# Side-chain swaps in an antibody Fv against a Burkholderia GYD family protein

The site on this Burkholderia GYD family protein posed a mixed chemical problem. A helix bearing histidines and basic residues ran through a short loop into a strand with both polar and nonpolar side chains, so a binder had to accommodate charge, hydrogen bonding and packing together.

Target sequence: MPAFVMLTRLSSDAVKTPGKLAELEHHAIHRLQKTCGPVEWVHNFALMGGYDYLDIFIAPDLDTAFKISAGMRTLGHASVEIFPAVDWKTFKALVATLG

Starting Fv: VH: EVQLLESGPELVRLGASVKVSCKASGYKYTNYEDYWVKQSHGKSLEWIGYISSKFEWPSYNQKFKGKATLTVDKSSSTAFMHLNSLTSEDSAVYYCAREVFPQKNNDQLFYWGQGTSVTVSS VL: DIVMTQAAPSVPVTPGESVSISCRSSKSFDDILLIYLIYWFLQRPGQSPQLLIYRNTDLQSGVPDRFSGSGSGTAFTLRISKVEAEDVGVYYCMQDDFTPSTFGGGTKLDVK

Modelled complex:
Amino acid sequence: MPAFVMLTRLSSDAVKTPGKLAELEHHAIHRLQKTCGPVEWVHNFALMGGYDYLDIFIAPDLDTAFKISAGMRTLGHASVEIFPAVDWKTFKALVATLG
Amino acid sequence: EVQLLESGPELVRLGASVKVSCKASGYKYTNYEDYWVKQSHGKSLEWIGYISSKFEWPSYNQKFKGKATLTVDKSSSTAFMHLNSLTSEDSAVYYCAREVFPQKNNDQLFYWGQGTSVTVSS
Amino acid sequence: DIVMTQAAPSVPVTPGESVSISCRSSKSFDDILLIYLIYWFLQRPGQSPQLLIYRNTDLQSGVPDRFSGSGSGTAFTLRISKVEAEDVGVYYCMQDDFTPSTFGGGTKLDVK
Repeated sequence: MPAFVMLTRLSSDAVKTPGKLAELEHHAIHRLQKTCGPVEWVHNFALMGGYDYLDIFIAPDLDTAFKISAGMRTLGHASVEIFPAVDWKTFKALVATLG
Repeated sequence: EVQLLESGPELVRLGASVKVSCKASGYKYTNYEDYWVKQSHGKSLEWIGYISSKFEWPSYNQKFKGKATLTVDKSSSTAFMHLNSLTSEDSAVYYCAREVFPQKNNDQLFYWGQGTSVTVSS
Repeated sequence: DIVMTQAAPSVPVTPGESVSISCRSSKSFDDILLIYLIYWFLQRPGQSPQLLIYRNTDLQSGVPDRFSGSGSGTAFTLRISKVEAEDVGVYYCMQDDFTPSTFGGGTKLDVK
């Protein structure tokens, strides 16, 4: 199944109370599990740069990834960028077929 | 399939505490949420809160914050709800429930315990 | 908190008739996803609740297709066609679009 990388920026309102960050994240996952179909979260990282979170997930198709993007935007406390991804071995195999 | 078995009925005194357990058996889902629901006699159902299997973080209905504490023990597949400072308004049937995410159209989404009656006496 | 109102506390019905049970929310759930996390549960006398409908319109596996859900905005309906004696119990709507999840007050189906 295809893999996706999701980068998240929290709104300034979302970061006002550190304990509230946990609650917001829990609610987001709660809702996404019910609205977007089966998703396997492979890695979940907090970041120290222009983005706040990096999440790697596996989903059955692109439609599911689009639903996750829309679902995160509907929550109103974060913006997300989602990228389809392949592992390095798969990428090298694909490039090897270029003449 | 999952079966949820709650601890038995409790008669407790005013001001005391009670801990209700909910032991899961059967198929082991890796991603689910465990809920606790209150039903006072002759009244509707009311969500107390839930706890995620993956993150083990509880989320509470604000009405029950401070009253209820939700925990899990993954090694025993048991969820717990602790109620403190009991009053007559806490007398009710308490259900645990597990919501899973469907992998097939024929999967059950909700599994319910049999309910635990808690009676608070003066 | 979102209030879910089931205006009819009881609905009498004769076996073979059809019935609709209404549920109204205090806030519209419309968003760009247009996915309503509206659930319908049946609680038969002396039993735990059981799920009938999820996501407003999706029938839980094993539930007869005489049950159906519909609605949008603030108004949601459970329809039961050709009611059978086994359908007796209290029907609850629930929303899970906003935390905390909230139930309606219940509608008892009185099968004569």

All structures and binding outcomes were computed, and none was measured. Numbering is sequential along each chain. Binder residues carry the prefix VH or VL, and unprefixed residues belong to the target. Each variant was built on and compared with the reference, the best design up to that point.

## VH E33->R and VH Y50->D

Predicted binding after these swaps was worse than that of the starting design. VH E33 had hydrogen-bonded to H30, and VH Y50 had packed against H26 and H30. The variant could not be placed reliably, so its contacts were unknown. An arginine near the basic helix and the removal of a ring were both plausible causes.

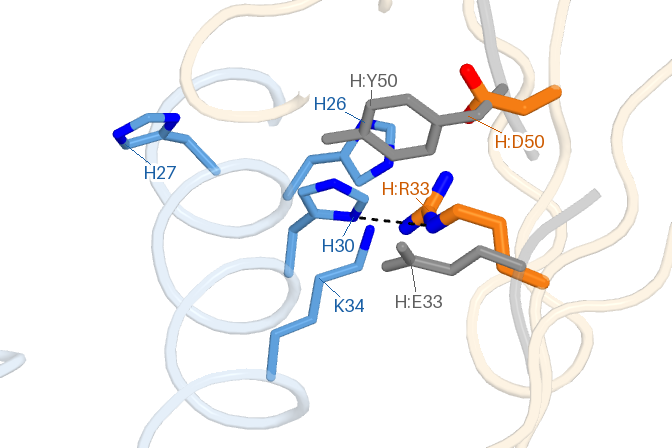
VH E33->R and VH Y50->D near H26, H27, H30 and K34, with old side chains gray, new ones orange and target residues blue. Throughout, dashed lines are the polar contacts of just the one model drawn; the text goes by what most predictions agree on, which may be fewer bonds.

## VH K54->F

This variant was predicted to be a better binder and became the reference. The CDR-H2 lysine had rested against W41 and hydrogen-bonded to its backbone. Phenylalanine gave up that bond but covered W41, V42, H43 and N44, suggesting that the strand suited a broad nonpolar ring. VH N31 now bonded to the W41 backbone, VH E33 to Q33, and VH F55 reached W41, although the salt bridge from VL D31 to R31 was lost.

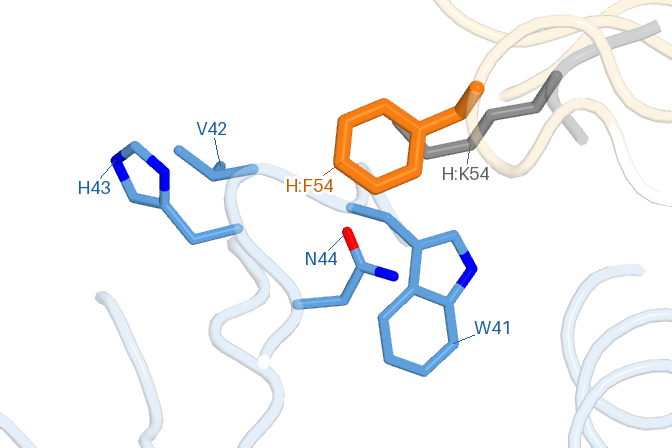
VH K54->F beside W41, V42, H43 and N44.

## VL D97->Y

The computed consequence for complex formation was a loss. The CDR-L3 aspartate had formed a salt bridge with R31, whereas tyrosine only grazed it. With VL D31 already disengaged, the swap probably left R31 without an acidic partner.

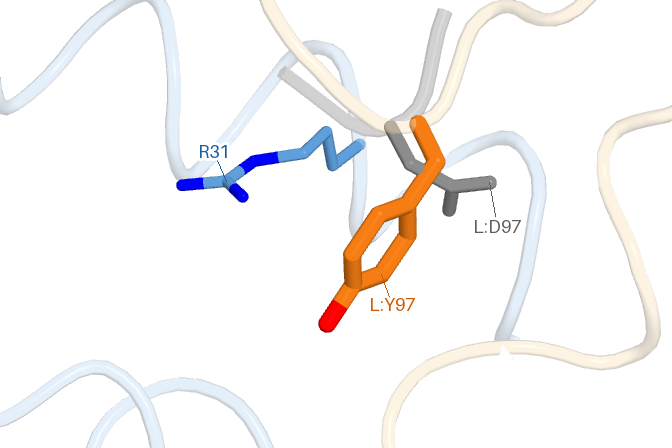
VL D97->Y beside R31.

## VH N31->I and VL L33->W

With these swaps, predicted affinity fell. VL W33 packed against R31, A70 and G71, where leucine had made only glancing contacts. VH I31, however, could not replace the asparagine's hydrogen bond to the W41 backbone, and VH F55 also left W41. Loosening at the strand may have outweighed the added packing.

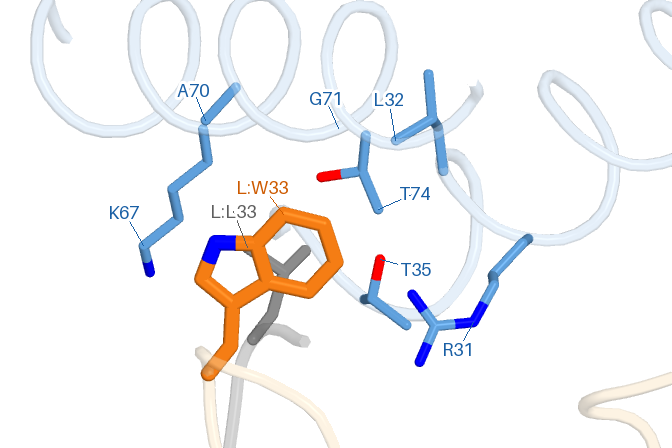
VL L33->W among R31, L32, T35, K67, A70, G71 and T74.

## VH F55->G

The modelled interface was far worse than that of the reference. The phenylalanine had bridged helix and strand through I29, W41 and N44, while glycine made no lasting contact. VH N31 lost its bond to W41, VH E33 its bond to Q33, and VH F54 its hold on V42. Removing the side chain probably both left a gap and loosened CDR-H2.

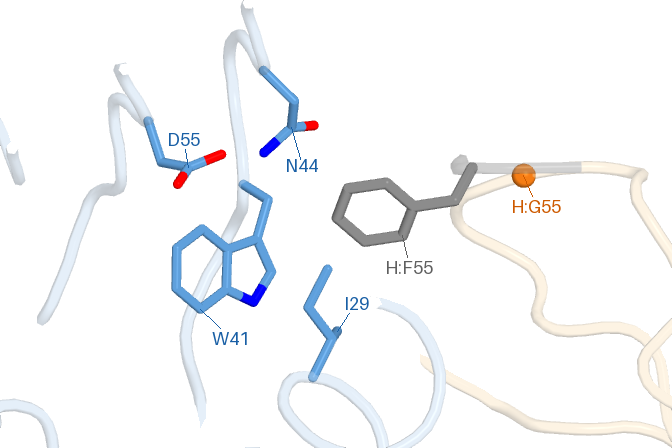
VH F55->G near the target's I29, W41, N44 and D55.

## VH S52->T and VL L37->N

Binding after this pair was predicted to be weaker. VH T52 hydrogen-bonded to H26, where serine had had no stable partner. VL N37 bonded to T35 but kept only K34 of the leucine's packing against R31, K34 and T35. The VH N31 bond moved from the W41 backbone to that of V39, and the bond from VH E33 to Q33 disappeared. The new polar contacts apparently did not repay these losses.

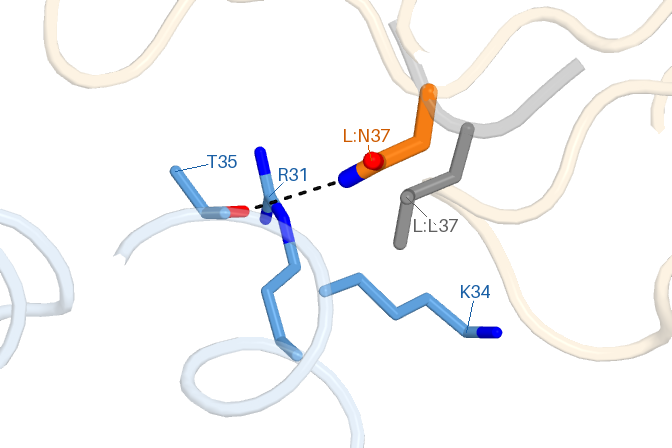
VL L37->N beside R31, K34 and T35.

## VH F54->R

This swap was predicted to give a much poorer binder. Arginine abandoned the patch from W41 to N44 and merely brushed E40, and VH N31 lost its backbone bond. Like the original lysine, a flexible cation seemed a poor substitute for a ring here, even with an acid nearby.

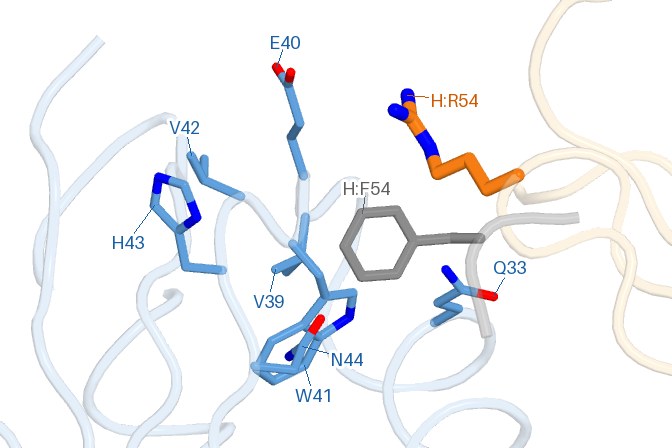
VH F54->R near Q33 and residues V39 to N44.

## VH F55->I and VH P102->F

The expected effect on complex formation was unfavorable. VH I55 kept I29 but traded W41 and N44 for E25 and H26, while VH W57 lost its packing on H26. In CDR-H3, VH F102 touched only P38, as proline had. The ring thus found no new partner, and removing proline may have relaxed the loop, although either swap could have been responsible.

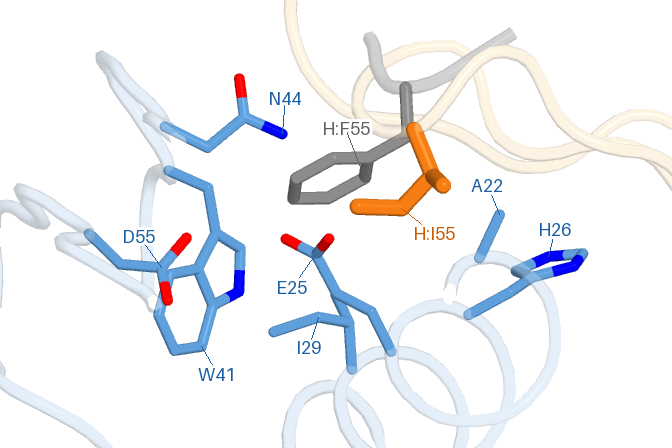
VH F55->I near the target's A22, E25, H26, I29, W41, N44 and D55.

## VL I32->V and VL R55->Y

Computed affinity declined with these swaps. The shorter VL V32 lost the isoleucine's contact with T74. In CDR-L2, VL Y55 preserved the arginine's hydrogen bond to the K34 backbone and added packing against that residue. The lost T74 contact was a possible cause, but the swaps were not separated.

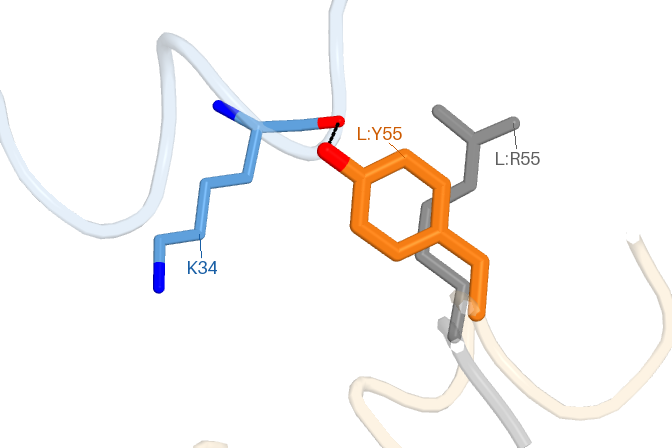
VL R55->Y beside K34.

## VH F54->L and VL D96->K

The interface was predicted to be much worse than the reference's. VH F54 had covered the strand, and VL D96 had hydrogen-bonded to H30 and formed a salt bridge with K34. No dependable binding arrangement emerged for the variant. A lysine facing K34 would be expected to repel it, so the result said little about leucine alone.

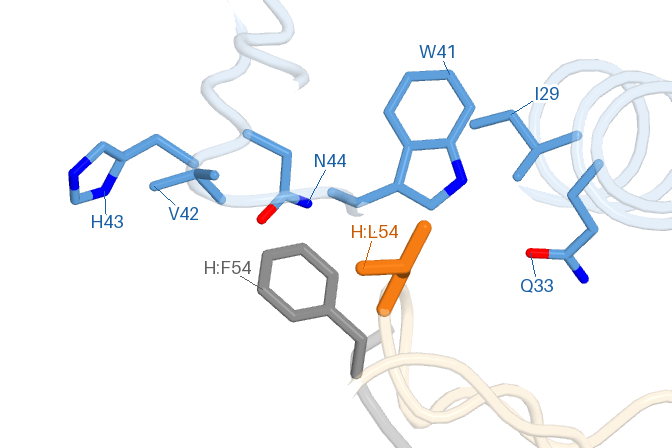
VH F54->L, with the variant laid onto the earlier design's pose, near I29, Q33 and W41 to N44.

## VH W57->F

Modelled binding was poorer after this swap. Phenylalanine packed against A22 and H26, as tryptophan had, but nearby VH F55 lost W41. The larger ring may have supported its neighbor, though the contacts at the swapped position did not explain the decline.

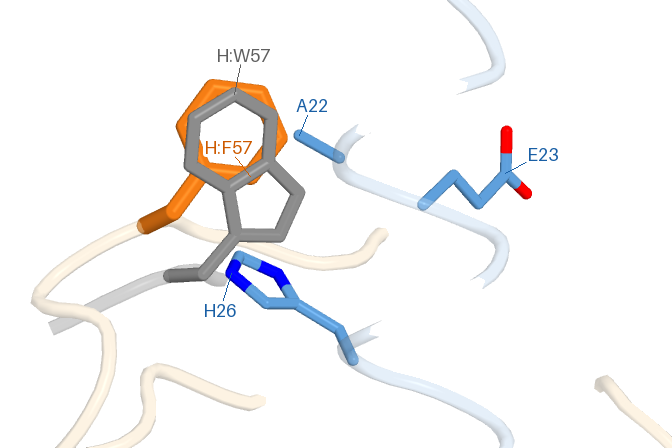
VH W57->F beside A22, E23 and H26.

## VH Y50->S and VL L33->F

This pair was computed to give a weaker binder. VH S50 lost the tyrosine's packing on H30 and scarcely reached H26, and VH E33 lost its hydrogen bonds to H30 and Q33. VL F33 reached A70 and G71, and VH Y35 bonded to H30, but these gains apparently did not make up for the disruption around the histidine.

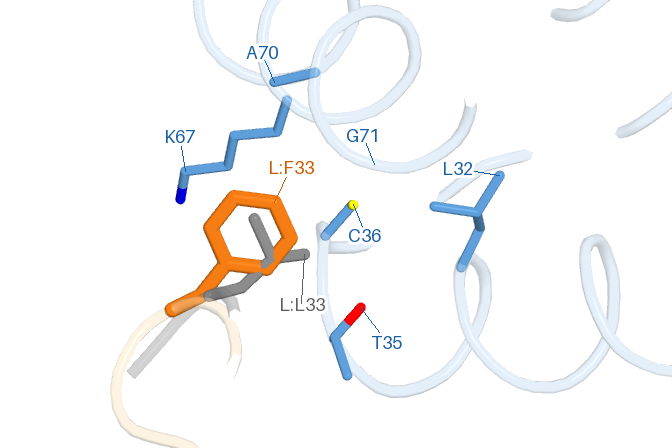
VL L33->F among L32, T35, C36, K67, A70 and G71.

## VH S52->F and VH Q103->L

The predicted result for complex formation was a gain, and this variant became the reference. VH F52 packed against Q33 and W41, where serine had had no consistent contact. In CDR-H3, glutamine had only skimmed K34 and P38, whereas VH L103 settled against M1, P38, V39, E40 and I58. VH F55 shifted from W41 and N44 to H26. Both swaps plausibly buried underused surface, and their shares were unresolved.

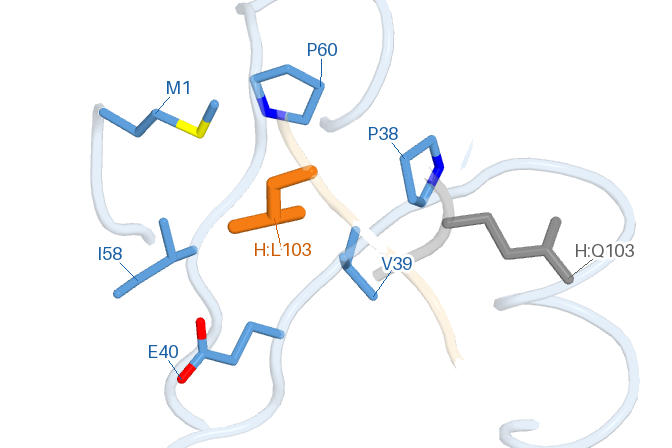
VH Q103->L, with the old binder laid onto the new pose, near M1, P38, V39, E40, I58 and P60.

## VH N31->Y and VH E33->Y

With both tyrosines introduced, predicted affinity fell sharply. VH Y31 kept the W41 backbone bond but lost packing on E40, which also lost its hydrogen bond from VH T30. VH Y33 still bonded to H30, but gave up the Q33 bond and replaced the K34 salt bridge with packing. VH F52 moved from Q33 and W41 to I29. Two added rings may have crowded CDR-H1.

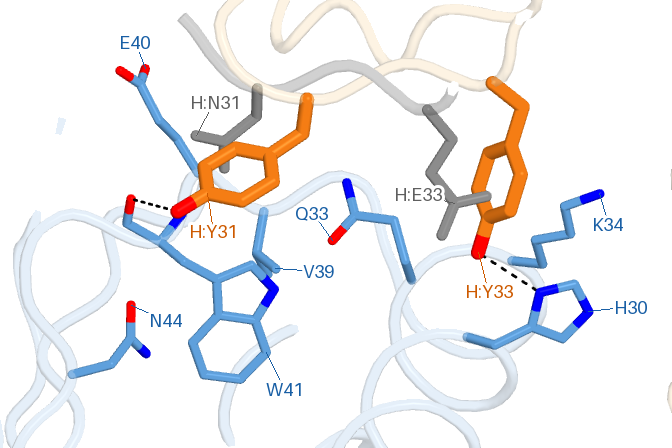
VH E33->Y and VH N31->Y near H30, Q33, K34, V39, E40, W41 and N44.

## VH F55->T and VH W57->L

The computed interface was about equal to that of the reference, which was retained. VH T55 replaced packing on H26 and I29 with a hydrogen bond to H26. VH L57 kept the tryptophan's packing on H26 and added A22 and a backbone bond to H26. VH Y50 also engaged H26, and VH F52 took over I29, which probably offset the removal of two rings.

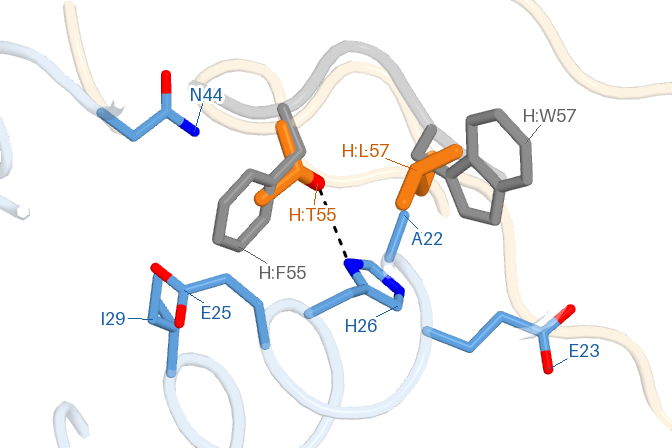
VH F55->T and VH W57->L near A22, E23, E25, H26, I29 and N44.

## VH F55->S and VL Y39->R

Predicted binding after these swaps was far worse than that of the reference. VH S55 gave up H26 and I29 without finding a stable partner. VL Y39 had lain at the edge of K34, and arginine put a like charge close to it. VH N31 also lost W41. Repulsion and the vacated contact could both have contributed.

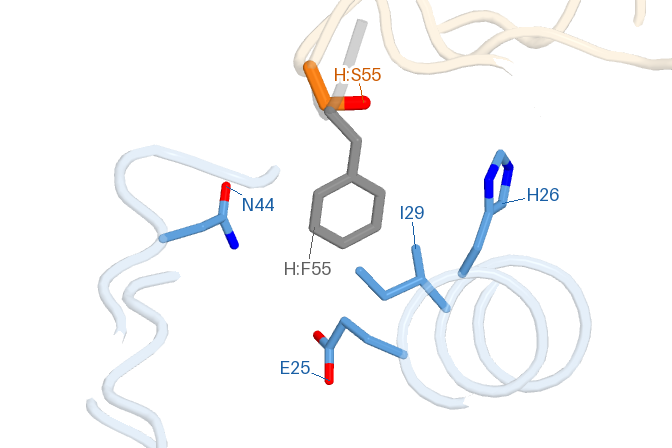
VH F55->S near E25, H26, I29 and N44.

## VH E33->Y and VH F55->D

This variant was predicted to bind better and became the reference. VH Y33 again exchanged the K34 salt bridge and Q33 bond for packing on K34, while keeping H30. VH D55 left I29 but packed against and hydrogen-bonded to H26, a suitable partner for a carboxylate. VH Y50 and VH F52 also closed on H26, the latter leaving Q33 and W41.

The earlier decline with VH Y33 therefore probably depended on the accompanying VH Y31, or on the absence of VH D55. Neither of the present swaps was tested alone.

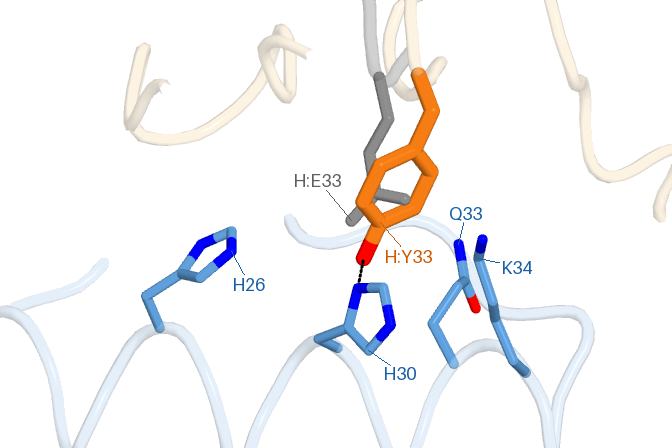
VH E33->Y near H26, H30, Q33 and K34.

## Final design

The last variant was the best overall, with a confidently modelled interface and far better predicted binding than the start. It carried VH E33->Y, VH S52->F, VH K54->F, VH F55->D and VH Q103->L, with VL unchanged.

Final Fv: VH: EVQLLESGPELVRLGASVKVSCKASGYKYTNYYDYWVKQSHGKSLEWIGYIFSFDEWPSYNQKFKGKATLTVDKSSSTAFMHLNSLTSEDSAVYYCAREVFPLKNNDQLFYWGQGTSVTVSS VL: DIVMTQAAPSVPVTPGESVSISCRSSKSFDDILLIYLIYWFLQRPGQSPQLLIYRNTDLQSGVPDRFSGSGSGTAFTLRISKVEAEDVGVYYCMQDDFTPSTFGGGTKLDVK

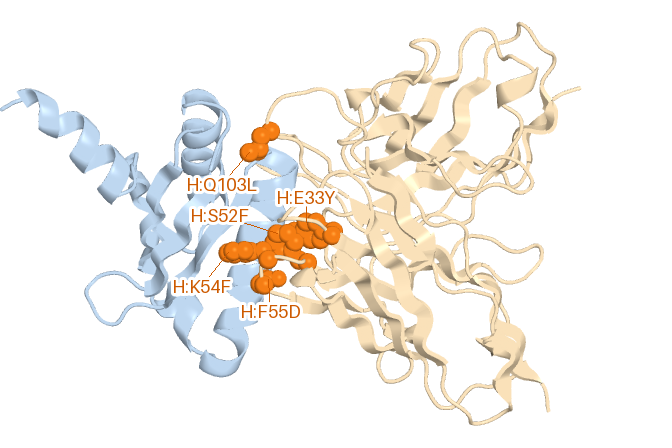
The final complex, with the target pale blue, the binder pale orange and side chains that differ from the start as orange spheres.

## What the predictions favored

On the strand and adjoining loop, the predictions favored nonpolar packing. The clearest case was VH F54 over W41 to N44, supported by two single swaps. VH L103 covered M1, P38 and V39, while VH N31 supplied a compact hydrogen-bonding partner for the W41 backbone.

Along the helix, they favored rings at VH Y33, VH Y50, VH F52 and VH W57 around H26, I29 and H30, although only the last was tested alone. VH position 55 seemed to need a side chain that engaged the target: a ring reaching I29 and W41 or, once VH F52 was present, a polar group bonding to H26. The basic residues were best matched by acids, with VH E99 and VL D96 at K34, and VL D31 and VL D97 at R31. VL L37 added packing on K34 and T35.

The predictions disfavored variants that put positive charge near K34 or at VH position 54, removed the acid at VL D97, shrank VH Y50, or left VH position 55 without a contact. Rings added at VL position 33 or VH position 102 did not rescue variants that gave up established contacts elsewhere.